Biochemist: The target is the XisI protein from Armatimonadota.

Target sequence: MKTVDELREAIRVVFAEWEKLPRLPSHWNVVGVSDTAHDRYTLNHINYKNDRYDSSLLAHLEIRDGKIWILTDNTEEGVATDLVREGVPKSLIVLGFYIPATREAGEFAVA

Starting minibinder: MKIVKYSKKLYLALAEAEKSLKENKYSEKILEKFDEEYEKIQKEGLEIKEDETAEEIEELILDYVLN

This is the structural model for those sequences.
């Protein structure tokens, strides 16, 4: 069983793995934004070129009722896979980008 | 074959390819071609084999830039 603080730490570690990737000096980096007061977490790809920025959302996670809800995941590897590797039980992860019927067929929590 | 856009392997490969070009002192024209390939990959993704490693992706990127 994982506490909410342990879930927060798992998210922090997963985001840190992305943020440690080598950056292209003037083109991109990956930035995590964590709001532990409301348990909202985003992982973002930031581009910079010719004095102009843009950003793309890689993942959006929230902690709700003691579980990690993944509302968006645009990563190839899958953030849920990273969280399981960090020790989060599948029963504490909800693939929120699927409807409940699809979640019922999978190995993760329905809600 | 798959198209990837947001992956740790792709990001590592891109960073290592740029580092290699700069360390080997390739011309400004070659570095500009790297920037063009980077922008294309950011818009369209990169087609790779299902089991390619970051090193193999780096070599693929360098081949596109140098040839």
């Amino acid at each position: 069983m994982k506490t909410v603080d342990e879930l927060r730490e798992a998210i922090r570690v997963v985001f840190a793995e992305w943020e440690k990737l080598p950056r292209l000096p003037s083109h991109w980096n990956v930035v995590g934004v964590s709001d532990t007061a409301h348990d909202r977490y985003t992982l973002n790809h930031i581009n910079y070129k010719n004095d102009r920025y843009d950003s793309s959302l890689l993942a959006h996670l929230e902690i709700r009722d003691g579980k990690i809800w993944i509302l968006t995941d645009n990563t190839e590897e899958g953030v849920a896979t990273d969280l399981v590797r960090e020790g989060v039980p599948k029963s504490l992860i909800v693939l929120g980008f699927y409807i409940p019927a699809t979640r019922e067929a999978g190995e993760f929590a329905v809600a | 074959m798959k198209i990837v856009k947001y992956s740790k392997k792709l990001y590592l490969a891109l960073a290592e390819a740029e580092k290699s070009l700069k360390e080997n002192k390739y011309s400004e024209k070659i570095l500009e071609k790297f920037d063009e390939e980077y922008e294309k990959i950011q818009k369209e993704g990169l087609e790779i084999k299902e089991d390619e490693t970051a090193e193999e992706i780096e070599e693929l990127i360098l081949d596109y830039v140098l040839n």

All structures and binding effects here are computed, not measured.

If S7R went into the binder, would the complex be more or less stable?

Structural biologist: Far less stable, by prediction. The binder's S7 sits in a loop against the target's E76. Arginine might seem a natural partner for glutamate, but no reliable complex emerges, perhaps because the long side chain lacks room.

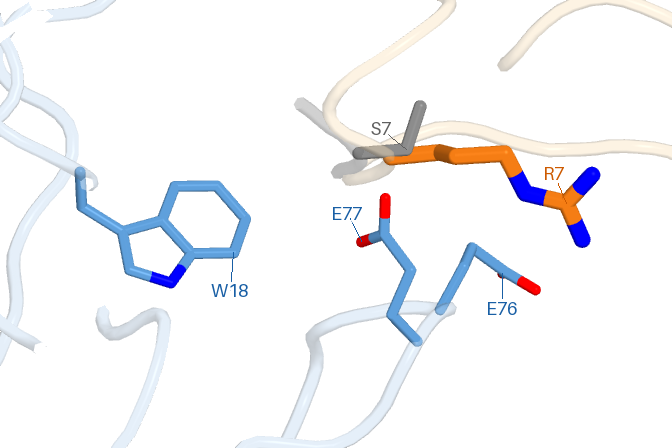
Binder S7R near the target's W18, E76 and E77, with the old side chain gray, the new one orange and target residues blue. Each close-up shows one of several predicted models, with close polar atoms joined by dashes; the text counts only contacts that most of the models share.

Biochemist: What do Y11L and L14A do to the interaction?

Structural biologist: They are predicted to loosen it. Y11, on the binder's first helix, nestles among the target's W18, L21, W28, V30 and H45, hydrogen-bonding to H45. Leucine loses V30 and that bond, while L14A removes a glancing contact with the target's L24. A poorly filled pocket may be responsible, though neither substitution is isolated.

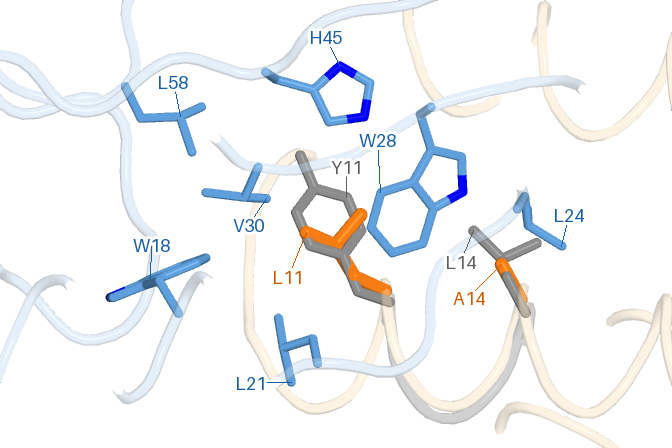
Y11L and L14A with the target's W18, L21, L24, W28, V30 and H45.

Biochemist: Would K2N with A15I be a gain or a loss?

Structural biologist: A predicted loss. On the binder's strand, N2 trades lysine's salt bridge with the target's E76 for a hydrogen bond. I15 reaches the target's L24 as well as P22, but the binder's K8, Y11 and L12 each lose a contact. Lost charge or crowding could explain it.

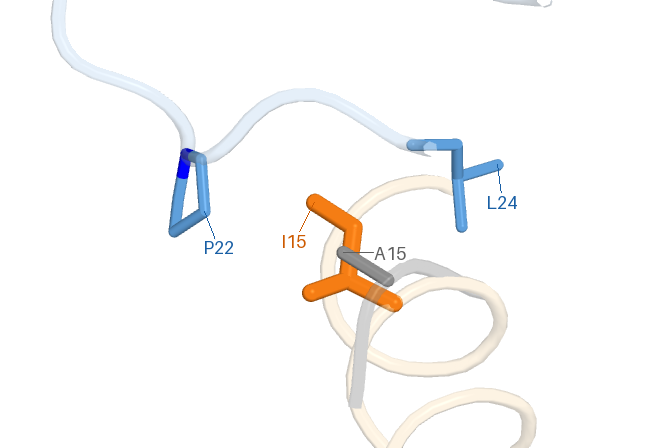
A15I beside the target's P22 and L24.

Biochemist: Describe the consequence of L12F with Y38W.

Structural biologist: Decline, as modelled. F12 keeps the target's P22 but loses L21. On the binder's second helix, W38 gains the target's H45 while giving up L24 and tyrosine's hydrogen bond to N47. The pairing obscures which substitution matters.

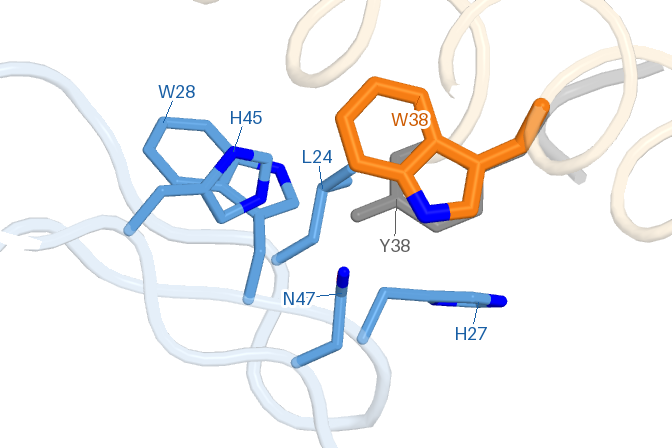
Y38W among the target's L24, H27, W28, H45 and N47.

Biochemist: True or false: the mutant with Y11F and Y38V outperforms the running best.

Structural biologist: False, the two are predicted to roughly tie, so the starting design stays. F11 preserves tyrosine's packing without the bond to the target's H45, suggesting that the ring matters more than the hydroxyl. V38 loses the target's W28 and N47, but the binder's Q42 picks up a hydrogen bond to N47, possibly compensating.

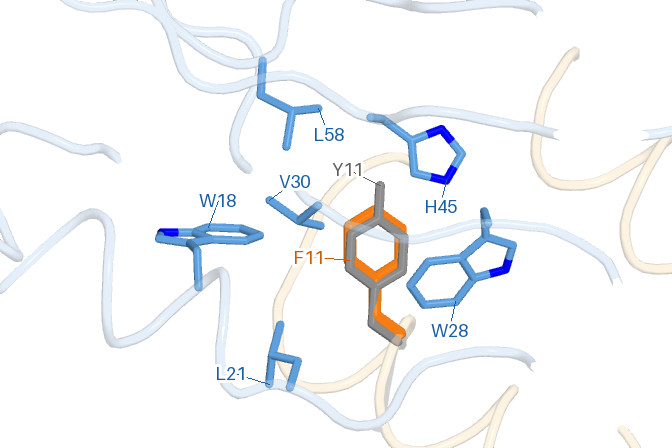
Y11F amid the target's W18, L21, W28, V30 and H45.

Biochemist: If the running best acquires K9R and K22Y, which way does binding move?

Structural biologist: Upward, the prediction says, and both are carried forward. On the first helix, K9 only grazes the target's E77, whereas R9 forms a salt bridge with E76, which also gains a hydrogen bond from the binder's S7. Position 22 makes no lasting contact either way, so arginine is the likelier cause, although it isn't isolated.

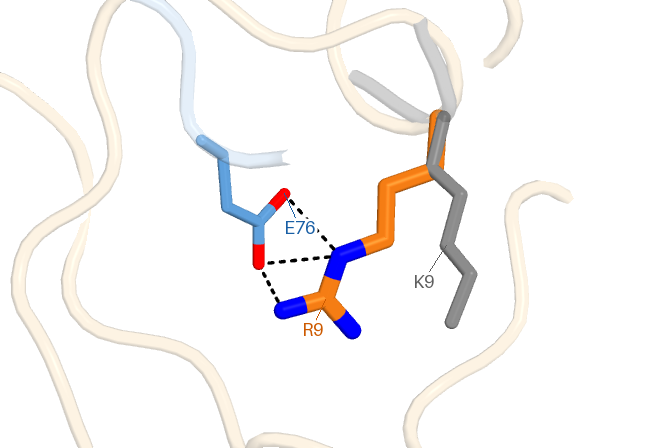
K9R beside the target's E76.

Biochemist: Would Y6H with F34Y make the complex more or less stable?

Structural biologist: About equally stable in the model, and neither is kept. In the binder's loop, H6 loses tyrosine's contacts with the target's S56 but retains L58, N74 and the backbone hydrogen bond with E76, which may suffice. On the second helix, Y34 gives up only a faint touch on the target's H27.

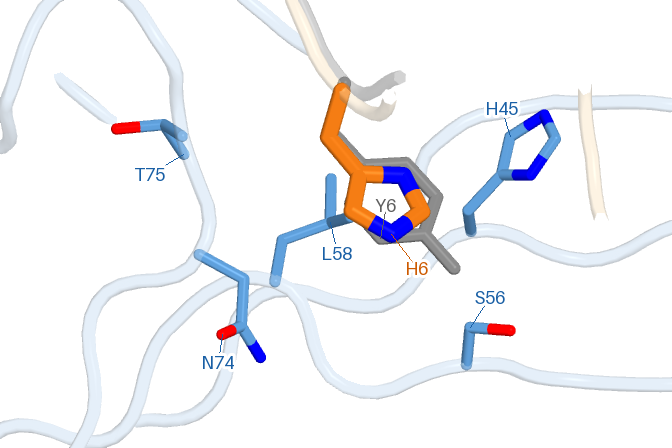
Y6H near the target's S56, L58 and N74.

Biochemist: Say what E18K does to the interaction.

Structural biologist: Nothing notable is predicted, so glutamate stays. Both side chains lie against the target's L24 and hydrogen-bond to H27, though lysine drops a bond to S26. Charge seems to matter little at this spot on the first helix.

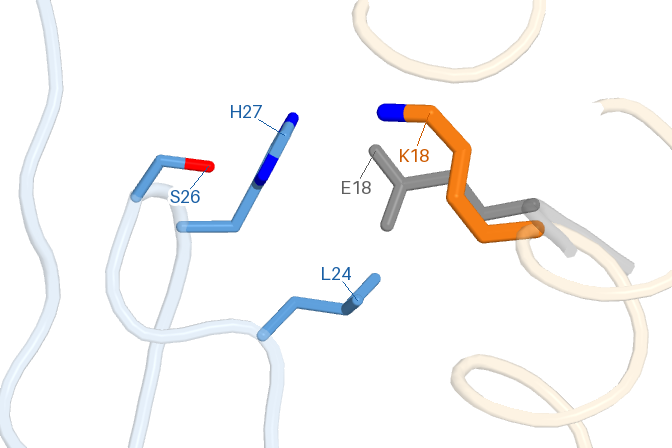
E18K with the target's L24, S26 and H27.

Biochemist: Are Y6W and A15R together a gain or a loss?

Structural biologist: A large predicted loss, with no trustworthy binding pose. The binder's Y6 fits against the target's S56, L58 and N74, and A15 against P22. Both replacements are bulkier, and one puts charge beside a nonpolar surface, so either could spoil the fit.

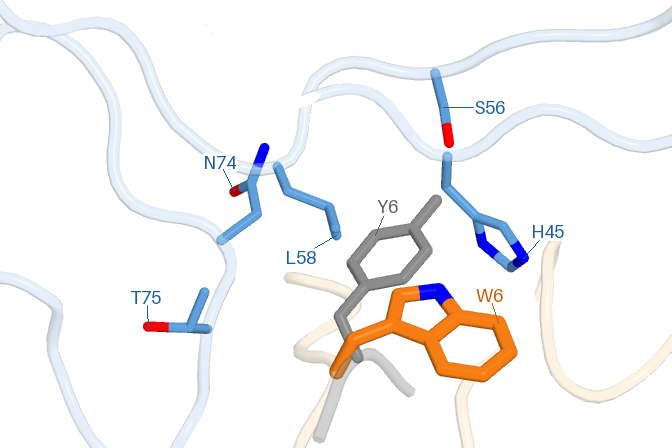
Y6W near the target's H45, S56, L58 and N74.

Biochemist: What does S7R do on the current running best?

Structural biologist: Decline, and a steep one by prediction. The binder's S7 now both touches and hydrogen-bonds to the target's E76, and arginine again yields no dependable complex. Failure on both backgrounds suggests this loop position needs something small.

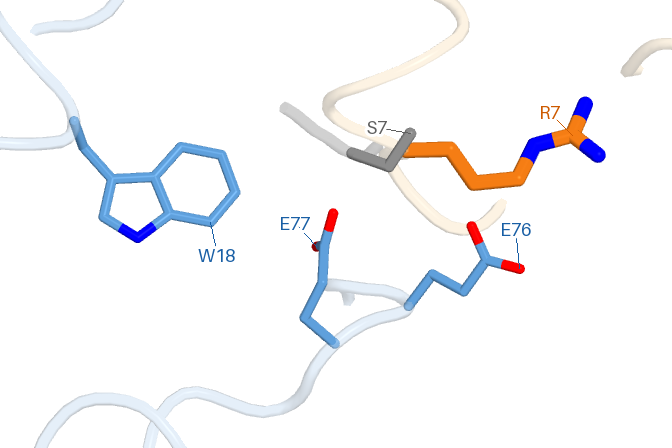
S7R with the target's W18, E76 and E77.

Biochemist: True or false: K8R with E18N outperforms the running best.

Structural biologist: True, as predicted, and both are kept. On the first helix, R8 retains lysine's packing on the target's W18, L21 and E77 and its salt bridge with D82, still close to the positive R85. The bridge to the target's E17 is absent in this model. N18 stays on the target's L24 but loses the hydrogen bonds to S26 and H27. These contacts don't explain the gain.

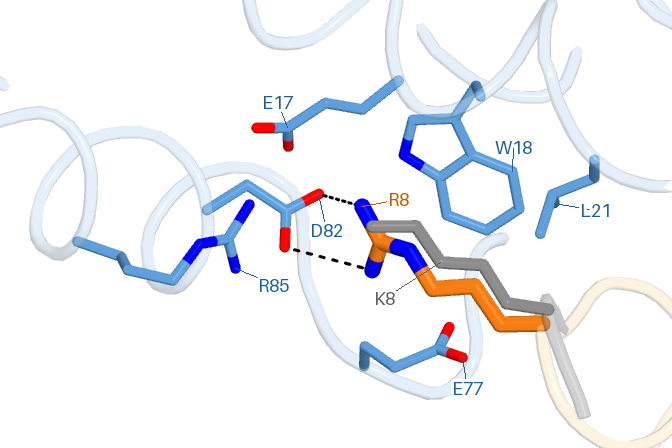
K8R among the target's E17, W18, L21, E77, D82 and R85.

Biochemist: If the running best acquires L12F alone, where does binding go?

Structural biologist: Upward in the prediction, so F12 is carried forward. Like leucine, it rests on the target's L21 and P22, and its broad ring may cover them better. The binder's L14 and Y38 gain packing on the target's W28 and N47 respectively, though Y11 loses L21. The earlier decline may therefore reflect Y38W or the different background.

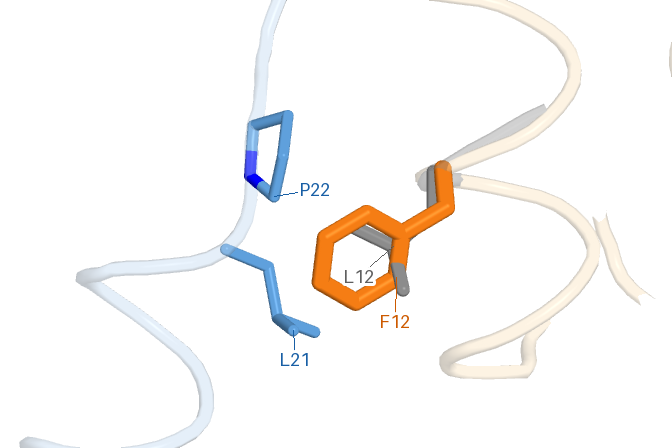
L12F against the target's L21 and P22.

Biochemist: With A15V and N18Y, is the complex more or less stable?

Structural biologist: Less stable, as computed. V15 extends beyond the target's P22 to R23, L24 and W28, while Y18 simply keeps L24, and the binder's Q42 loses packing on the target's H45. The added contacts might reflect crowding rather than a better fit.

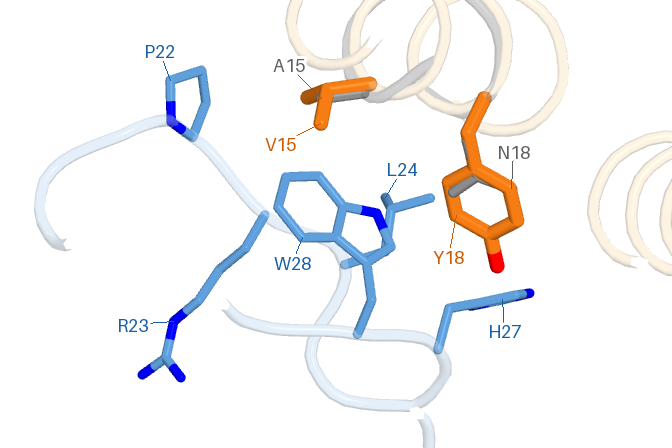
A15V and N18Y along the target's P22, R23, L24, H27 and W28.

Biochemist: What do Y11W and A15I do to the interaction?

Structural biologist: They are predicted to loosen it severely, leaving no credible pose. Tryptophan may overfill the pocket where the binder's Y11 meets the target's W18, W28, V30 and H45, and isoleucine adds bulk against P22. Either could be responsible.

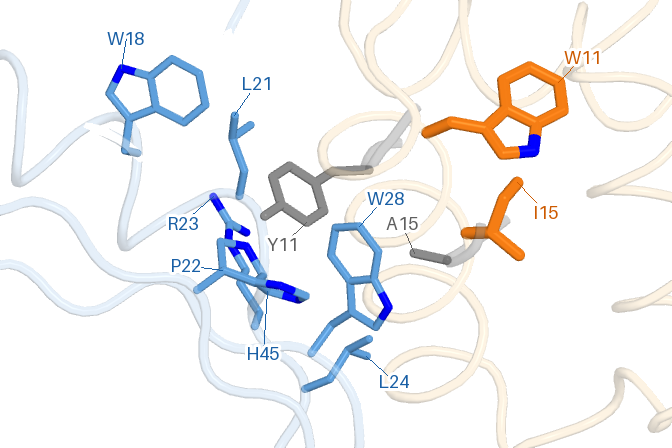
Y11W and A15I with the target's W18, L21, P22, W28 and H45.

Biochemist: Would R9L be a gain or a loss?

Structural biologist: A large predicted loss. Leucine cannot form arginine's salt bridge with the target's E76 and merely brushes E77. The binder's K2 and S7 also lose contacts with E76, suggesting that R9 steadies a whole network around that glutamate.

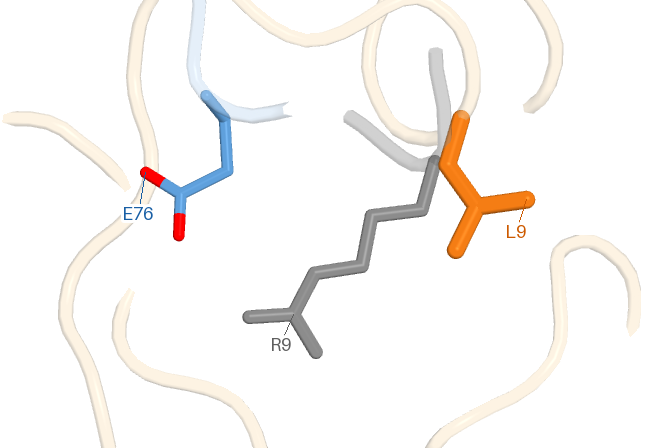
R9L beside the target's E76.

Biochemist: Give me a word for F12M with A15I.

Structural biologist: Decline, predicted to be sharp, with no convincing placement of the binder. A flexible methionine replaces the ring on the target's L21 and P22, while isoleucine enlarges the binder's contact residue at P22. Every mutant enlarging A15 fares worse, though each carries another substitution.

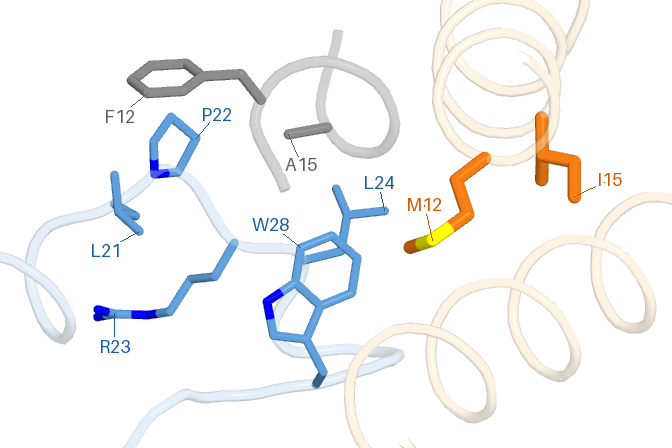
F12M and A15I, laid onto the earlier design's pose, with the target's L21, P22, R23, L24 and W28.

Biochemist: Which design comes out best overall?

Structural biologist: The one carrying K8R, K9R, L12F, E18N and K22Y. It is predicted to bind far better than the start, with a confidently modelled interface.

Final sequence: MKIVKYSRRLYFALAEANKSLYENKYSEKILEKFDEEYEKIQKEGLEIKEDETAEEIEELILDYVLN

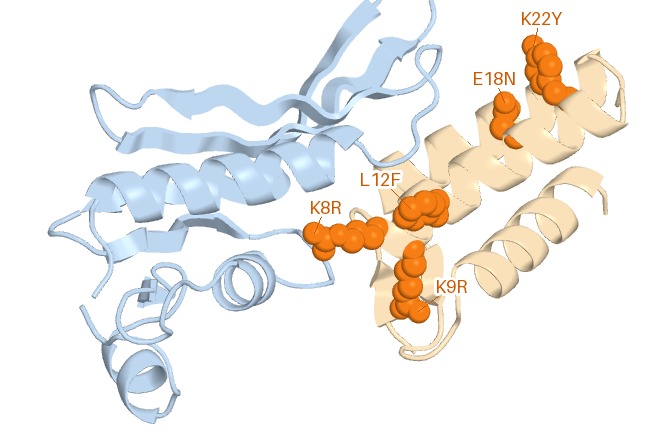
The whole final complex, target pale blue and binder pale orange, with side chains that differ from the start as orange spheres.

Biochemist: So what does this target want from a binder?

Structural biologist: The predictions favor a network around the target's E76, built from the binder's K2, V4, Y6 backbone, small S7 and positively charged R9. Alongside it, R8 pairs with the target's D82 and, in the final model, E17.

They also favor aromatic rings on the nonpolar surface: tyrosine or phenylalanine at binder position 11, in the pocket of the target's W18, W28, V30 and H45, and phenylalanine at 12, over L21 and P22. The binder's Y38 and Q42 engage the target's H45 region, though positions 38 and 18 appear to tolerate some change.

The clearest things to avoid are arginine at 7 and leucine in place of R9. With less certainty, since those substitutions come in pairs, the predictions disfavor anything larger than alanine at 15, tryptophan at 6, 11 or 38, leucine at 11, methionine at 12 and losing the charge at 2.